Designing a nanobody against a bacterial lipoyl domain

How can a binder hold a surface where greasy side chains sit among acidic ones? This site on a bacterial lipoyl domain-containing protein mixes tryptophan, leucine, valine and proline with several glutamates, spread over strands and loops. Covering nonpolar groups is generally favorable, but taking water away from a carboxylate has a cost.

The target sequence is: MDVTVHGDLLGDEEEAELTAWLVADGTAVESGQPIAELETGKASVEFTAPAAGTLSILVGAGEVVAADTVVARLA

The starting nanobody is: QVQLQESGGGLVQAGGSLRLSCAASGSDLSDYPTTWYRQAPGKQREWVATMLISGKNFYASSVEGRFTLSRDNAKNTVYLQMNSLKPEDTAVYYCNLLIGNVGYWGQGTQVTVSS

Folding the sequences together gives this model.
């Protein structure tokens, strides 16, 4: 399952920095668990897991991501 | 080196309260996110609650409204206040401190809720 930063999360911003992951790569996570923080030009936004599964990180902390970027996978 | 020590577990009756502590050495808890997990016998470890660096707290739906995170920076300790405890809350509780890409775990503290 792809973990995607949807445009709704960014509001009217085009990009966000993925400032931190809140769990280690390979961690089993649950739906609603916060897994990353994003920073837009306006605000910090918490990104929560869309489903349970083992998280595989694709985009490192410090990267700038656009809306609809796949940043991780859940297995 | 970074070490975490959970404490405050024990035997309590249903409806009772306990406060768990996660004390850290070798790093400041206020600089990193802290997460509580629990594991009951024969079950997979499950997420309980997360405290972000900002102080914003997230809770699993099974505990929201009953459990509350707090932090004492002077003691380098995160607390999990557990109220209205149920037999289903019986588990070993672990705290996890994430520094960079590395998660540090404590040894766990047993919570047993009986009726």

Every structure and outcome here comes from a computational model, so the effects are plausible but have not been measured. Residues are numbered sequentially along each chain, without an antibody numbering scheme.

The nanobody meets the site with its three variable loops, CDR1 to CDR3, and with its framework, where W47 lies against target E30, G32, Q33 and P34, and Y37 hydrogen-bonds to target Q33. Each step mutates the nanobody and is compared with the parent sequence, the best design up to that point.

1. What does D31R, a charge reversal in CDR1, do? Prediction: affinity falls. D31 has no steady contact with the target, and with arginine there the model cannot place the binder confidently. No lost contact explains the result, and the mutation is dropped.

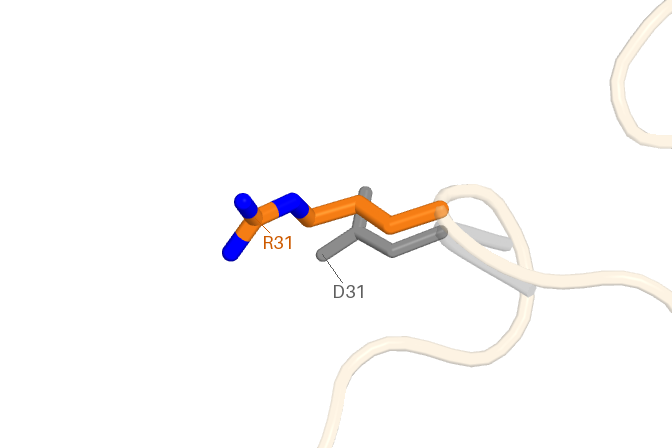
D31R, with no target residue near enough to draw; close-ups show old side chains in gray, new ones in orange and target residues in blue. The close-ups each come from a single predicted structure, whose polar contacts are dashed; only those that persist from model to model count as bonds in the text.

2. What follows from P33A, which replaces a proline ring in CDR1 with a methyl group? Prediction: affinity rises. Proline rests against target L22, whereas alanine only grazes it. Binder L52 also leaves L22, while binder F58 gains contact with target T48. A smaller, less constrained residue may let the binder settle more comfortably. P33A joins the parent sequence.

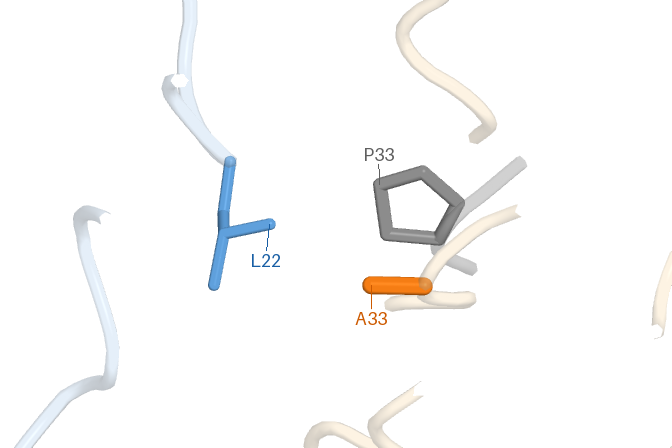
P33A beside target L22.

3. How does the CDR2 pair K56E/F58Y fare? Prediction: the two together lower affinity. K56 forms a salt bridge with target E46, and glutamate replaces that attraction with two negative charges close together. Tyrosine at 58 keeps the phenylalanine's contacts with target P34, E46 and T48. Repulsion is the likelier cause, although neither mutation is tested alone, and both are discarded.

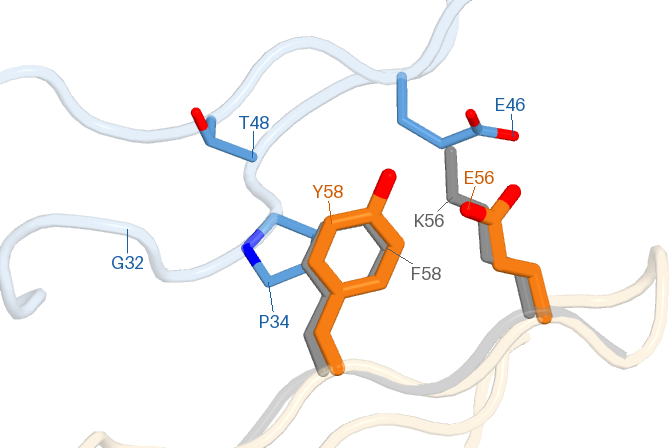
K56E/F58Y with target G32, P34, E46 and T48.

4. What happens when D28V swaps an acid in CDR1 for a small hydrophobic residue? Prediction: affinity is essentially unchanged. Neither side chain makes lasting contact with the target, so valine presumably has nothing there to bury itself against. The parent sequence keeps D28.

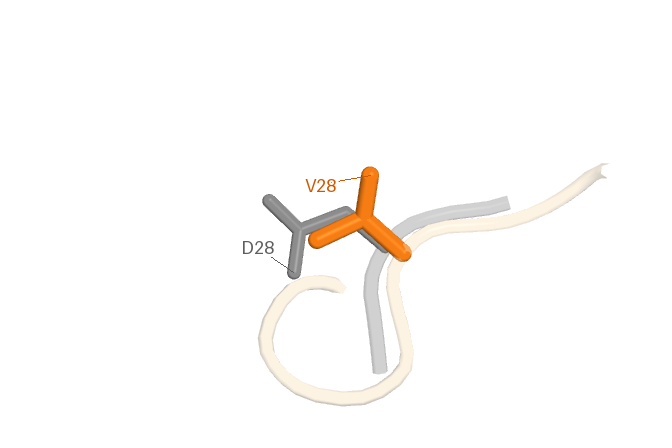
D28V, with no target residue close enough to be drawn.

5. Does S54H, which puts an imidazole ring in CDR2, make a difference? Prediction: affinity holds about level. Serine just brushes target E46, and histidine finds no steady partner. Little seems to be lost or gained at this edge of the interface, and S54 stays.

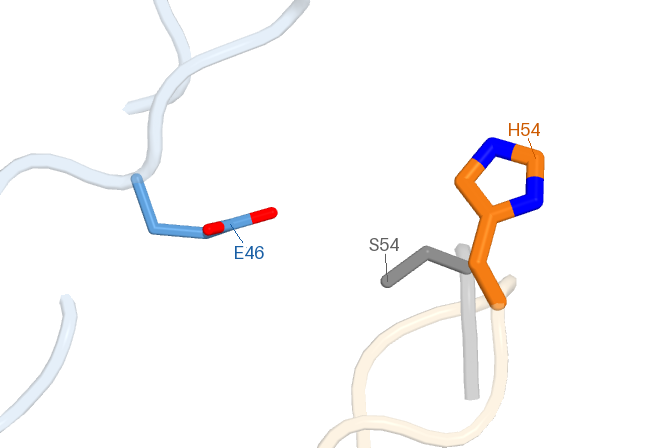
S54H near target E46.

6. What is the effect of T50N/L52I, also in CDR2? Prediction: affinity drops sharply. In the parent sequence, T50 sits against target P34 and L52 against target E46, but the mutant has no reliable pose. Asparagine is more polar than threonine, and isoleucine branches closer to the backbone than leucine. Either could spoil a close fit, and the pair is set aside.

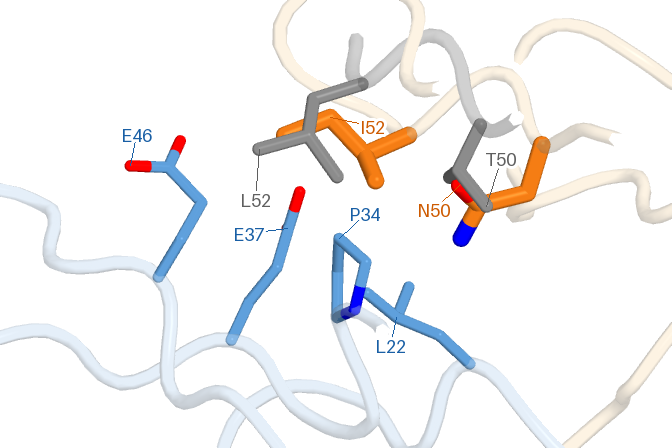
T50N/L52I with target L22, P34, E37 and E46.

7. What about T50V, which trades threonine's hydroxyl for a methyl and keeps its shape? Prediction: affinity declines. Valine still touches target P34, and binder L52 regains target L22. However, binder Y37 loses its hydrogen bond to target Q33, while binder W47 and F58 lose target G32 and T48, respectively. The hydroxyl may help set how the whole face sits, so threonine remains.

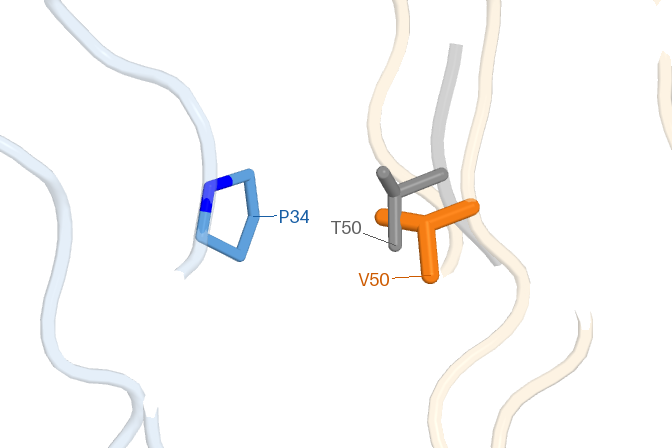
T50V against target P34.

8. How does the design respond to L98S, a small polar residue in CDR3? Prediction: affinity goes down. Leucine covers target L22, V23 and A24, and serine instead hydrogen-bonds to the backbone of L22. Binder G100 adds a backbone hydrogen bond with target W21, and binder L52 reaches target P34. These gains apparently cannot repay the lost hydrophobic burial, perhaps because polar groups bond to water nearly as well. L98 is retained.

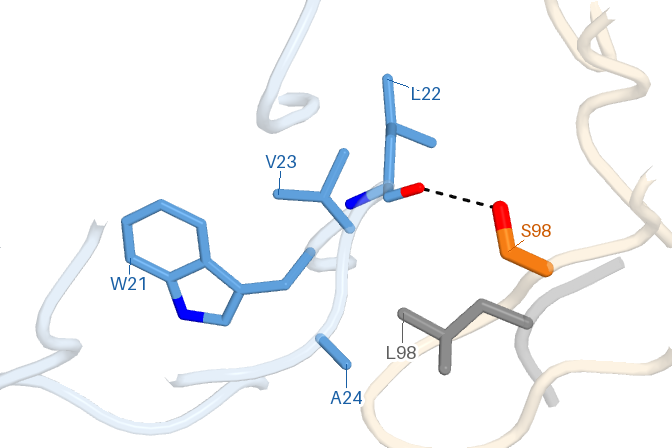
L98S with target W21, L22, V23 and A24.

9. Does G100E, which adds an acid to CDR3, matter? Prediction: there is no appreciable change in affinity. Neither residue engages the target steadily, so the new charge probably stays in water. Binder L52 picks up target P34 without evident benefit, and the mutation is not kept.

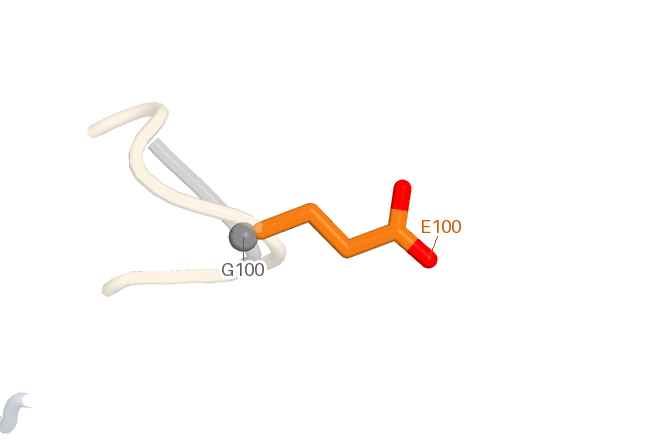
G100E, with no target residue within drawing range.

10. What comes of I53L, an exchange of isomers in CDR2? Prediction: affinity stays about the same. Both side chains make only glancing contact with target E37. Rearranging a hydrocarbon offers a carboxylate nothing new, which may explain the indifference. The parent sequence is unchanged.

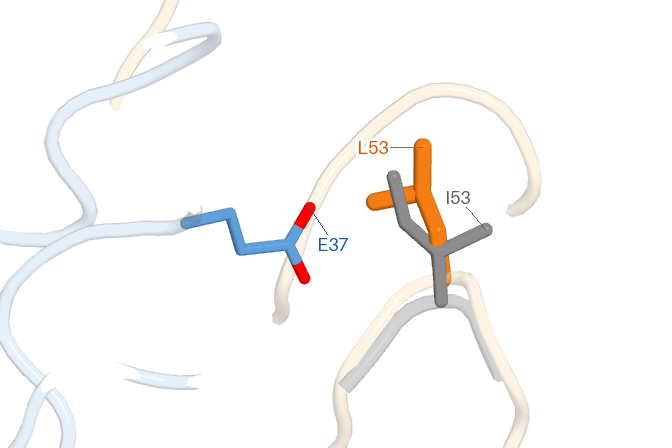
I53L near target E37.

11. How does A33G/T50L, spanning CDR1 and CDR2, turn out? Prediction: a steep fall in affinity. Before the change, A33 lightly touches target L22 and T50 rests on target P34. Afterwards the model finds no convincing placement. Glycine may loosen its loop, and leucine may crowd the space that threonine fills, but their effects cannot be separated. Neither is carried forward.

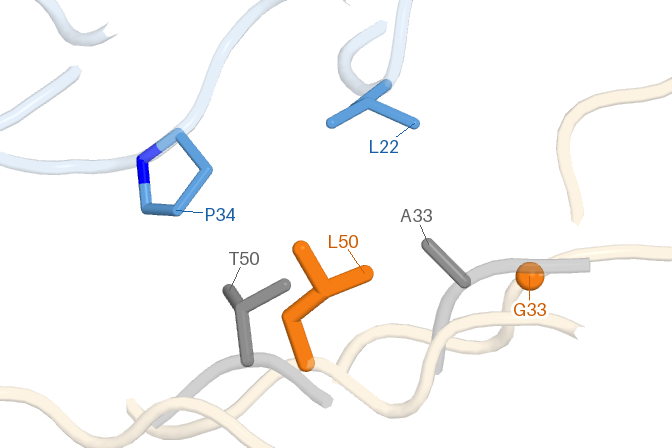
A33G/T50L with target L22 and P34.

12. What does I53K, a positive charge in CDR2, bring? Prediction: affinity increases. Where isoleucine hardly reaches target E37, lysine forms a salt bridge with it, and binder A33 now sits firmly against target L22. Since leucine makes no difference here, the gain probably comes from a flexible side chain delivering the opposite charge. The parent sequence now carries P33A/I53K.

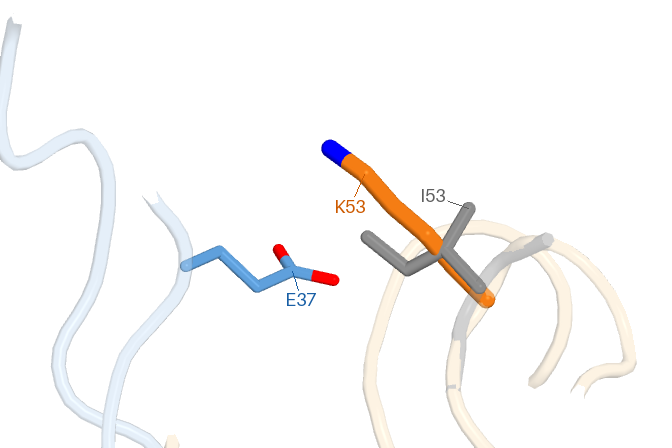
I53K beside target E37.

13. What results from D28I/A33P, which changes one CDR1 residue and reverts another? Prediction: affinity falls by a wide margin. Isoleucine at 28 stays clear of the target, like aspartate. Proline contacts target L22 as alanine does, and binder L52 returns to L22, but the salt bridge from binder K53 to target E37 disappears. Steps 2 and 4 make proline the main suspect, though D28I is not tested separately. Both are rejected.

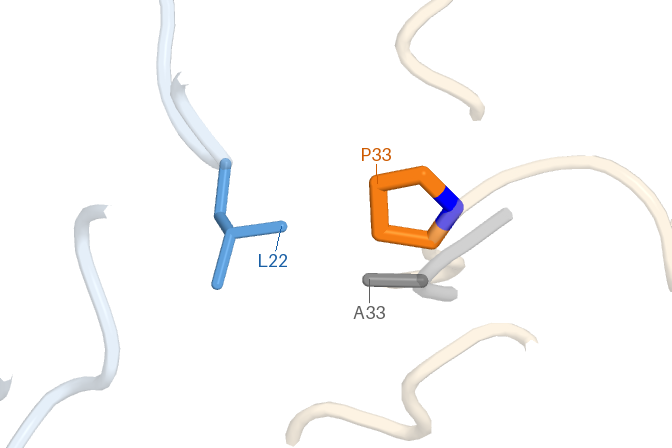
A33P beside target L22.

14. What happens when T50S/L52G shortens two CDR2 side chains? Prediction: affinity weakens. The binder shifts: serine leaves target P34 to lie against L22 and hydrogen-bond to its backbone, while glycine gives up leucine's contact with target E46 and only skims L22 and E37. Binder T35 bonds to the target L22 backbone, and binder Y37 trades target Q33 for T27 and the A24 backbone. Binder A33 loses L22, and the binder's own E46 moves away from the like charge of target E30. The new arrangement seems not to make up for the original packing, and it is not adopted.

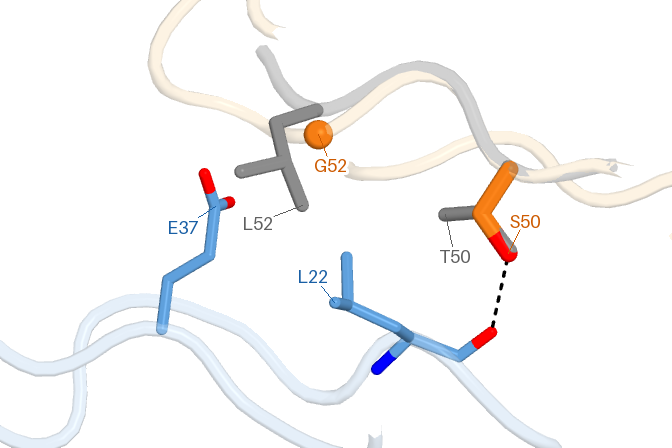
T50S/L52G with target L22 and E37, the old binder laid onto the new pose.

15. And T50S by itself? Prediction: affinity is lower than in the parent sequence. Serine keeps the contact with target P34, but binder K53 exchanges its salt bridge to target E37 for a backbone hydrogen bond. Binder S54 bonds to target E46, and binder L52 touches target L22. Valine lacks the hydroxyl and serine lacks the methyl, so position 50 seems to need both. T50 stays.

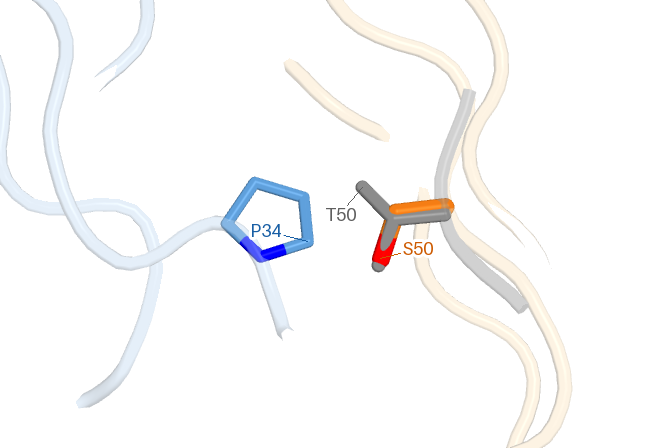
T50S against target P34.

16. How does V102T/G103E, two more polar residues in CDR3, fare? Prediction: the pair raises affinity. Position 102 has no steady target contact before or after, while glutamate at 103 lies against target A24, which glycine does not. That contact may help, as may a change in the loop's shape, but neither mutation can be credited alone. Both enter the parent sequence.

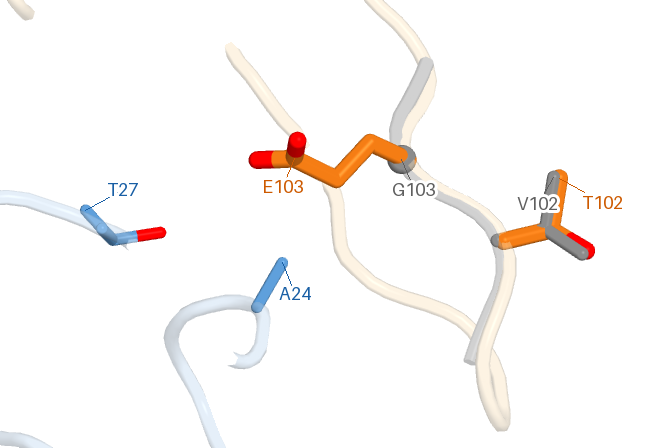
V102T/G103E with target A24 and T27.

17. Does L98I, which moves a branch point in CDR3, alter anything? Prediction: affinity barely moves. Leucine by now covers target W21 as well as L22, V23 and A24, and isoleucine keeps all but W21. Binder W47 loses its backbone hydrogen bond to target E30, and binder E103 leaves target A24, with no clear penalty. Considering step 8, hydrophobic bulk seems to matter more here than exact shape. The parent sequence keeps leucine.

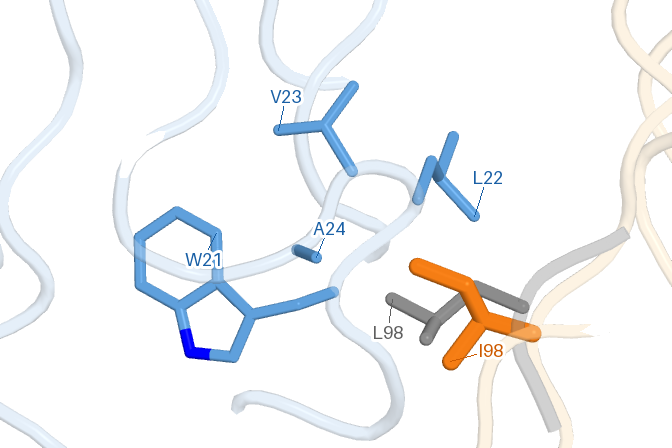
L98I with target W21, L22, V23 and A24.

The best design overall comes from step 16 and carries P33A/I53K/V102T/G103E. Its interface is modelled with confidence, and its predicted affinity is far above that of the starting nanobody.

Its sequence is: QVQLQESGGGLVQAGGSLRLSCAASGSDLSDYATTWYRQAPGKQREWVATMLKSGKNFYASSVEGRFTLSRDNAKNTVYLQMNSLKPEDTAVYYCNLLIGNTEYWGQGTQVTVSS

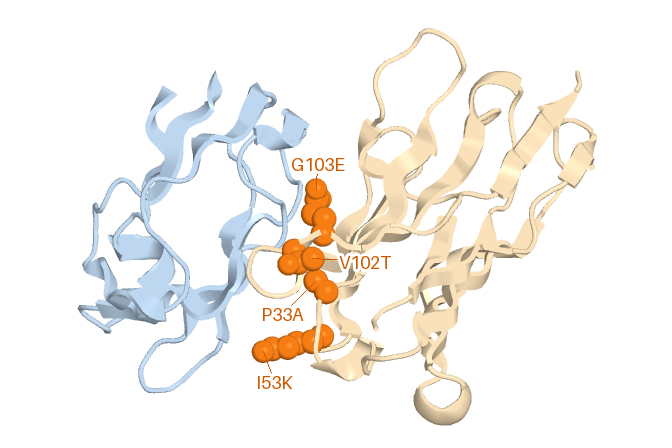
The whole final complex, with the target in pale blue, the binder in pale orange and side chains that differ from the start as orange spheres.

What, then, does this target want from a binder? The predictions favor covering its nonpolar patches and pairing its nearby acids with positive charges. Binder position 98 suits leucine or isoleucine over target L22, V23 and A24. Around target P34, the favored design keeps W47, L52 and F58, with threonine at 50 and with Y37 bonded to target Q33. Lysines at binder 53 and 56 meet target E37 and E46. Alanine is preferred to proline at binder 33, beside target L22, and T102 with E103 is favored as a pair.

The predictions argue against replacing binder T50, even with close relatives, against serine at 98 or arginine at 31, and probably against an acid at 56. The single mutations tried at binder 28, 54 and 100 offer little. Extra hydrogen bonds are not expected to help when they come at the expense of hydrophobic packing or a salt bridge.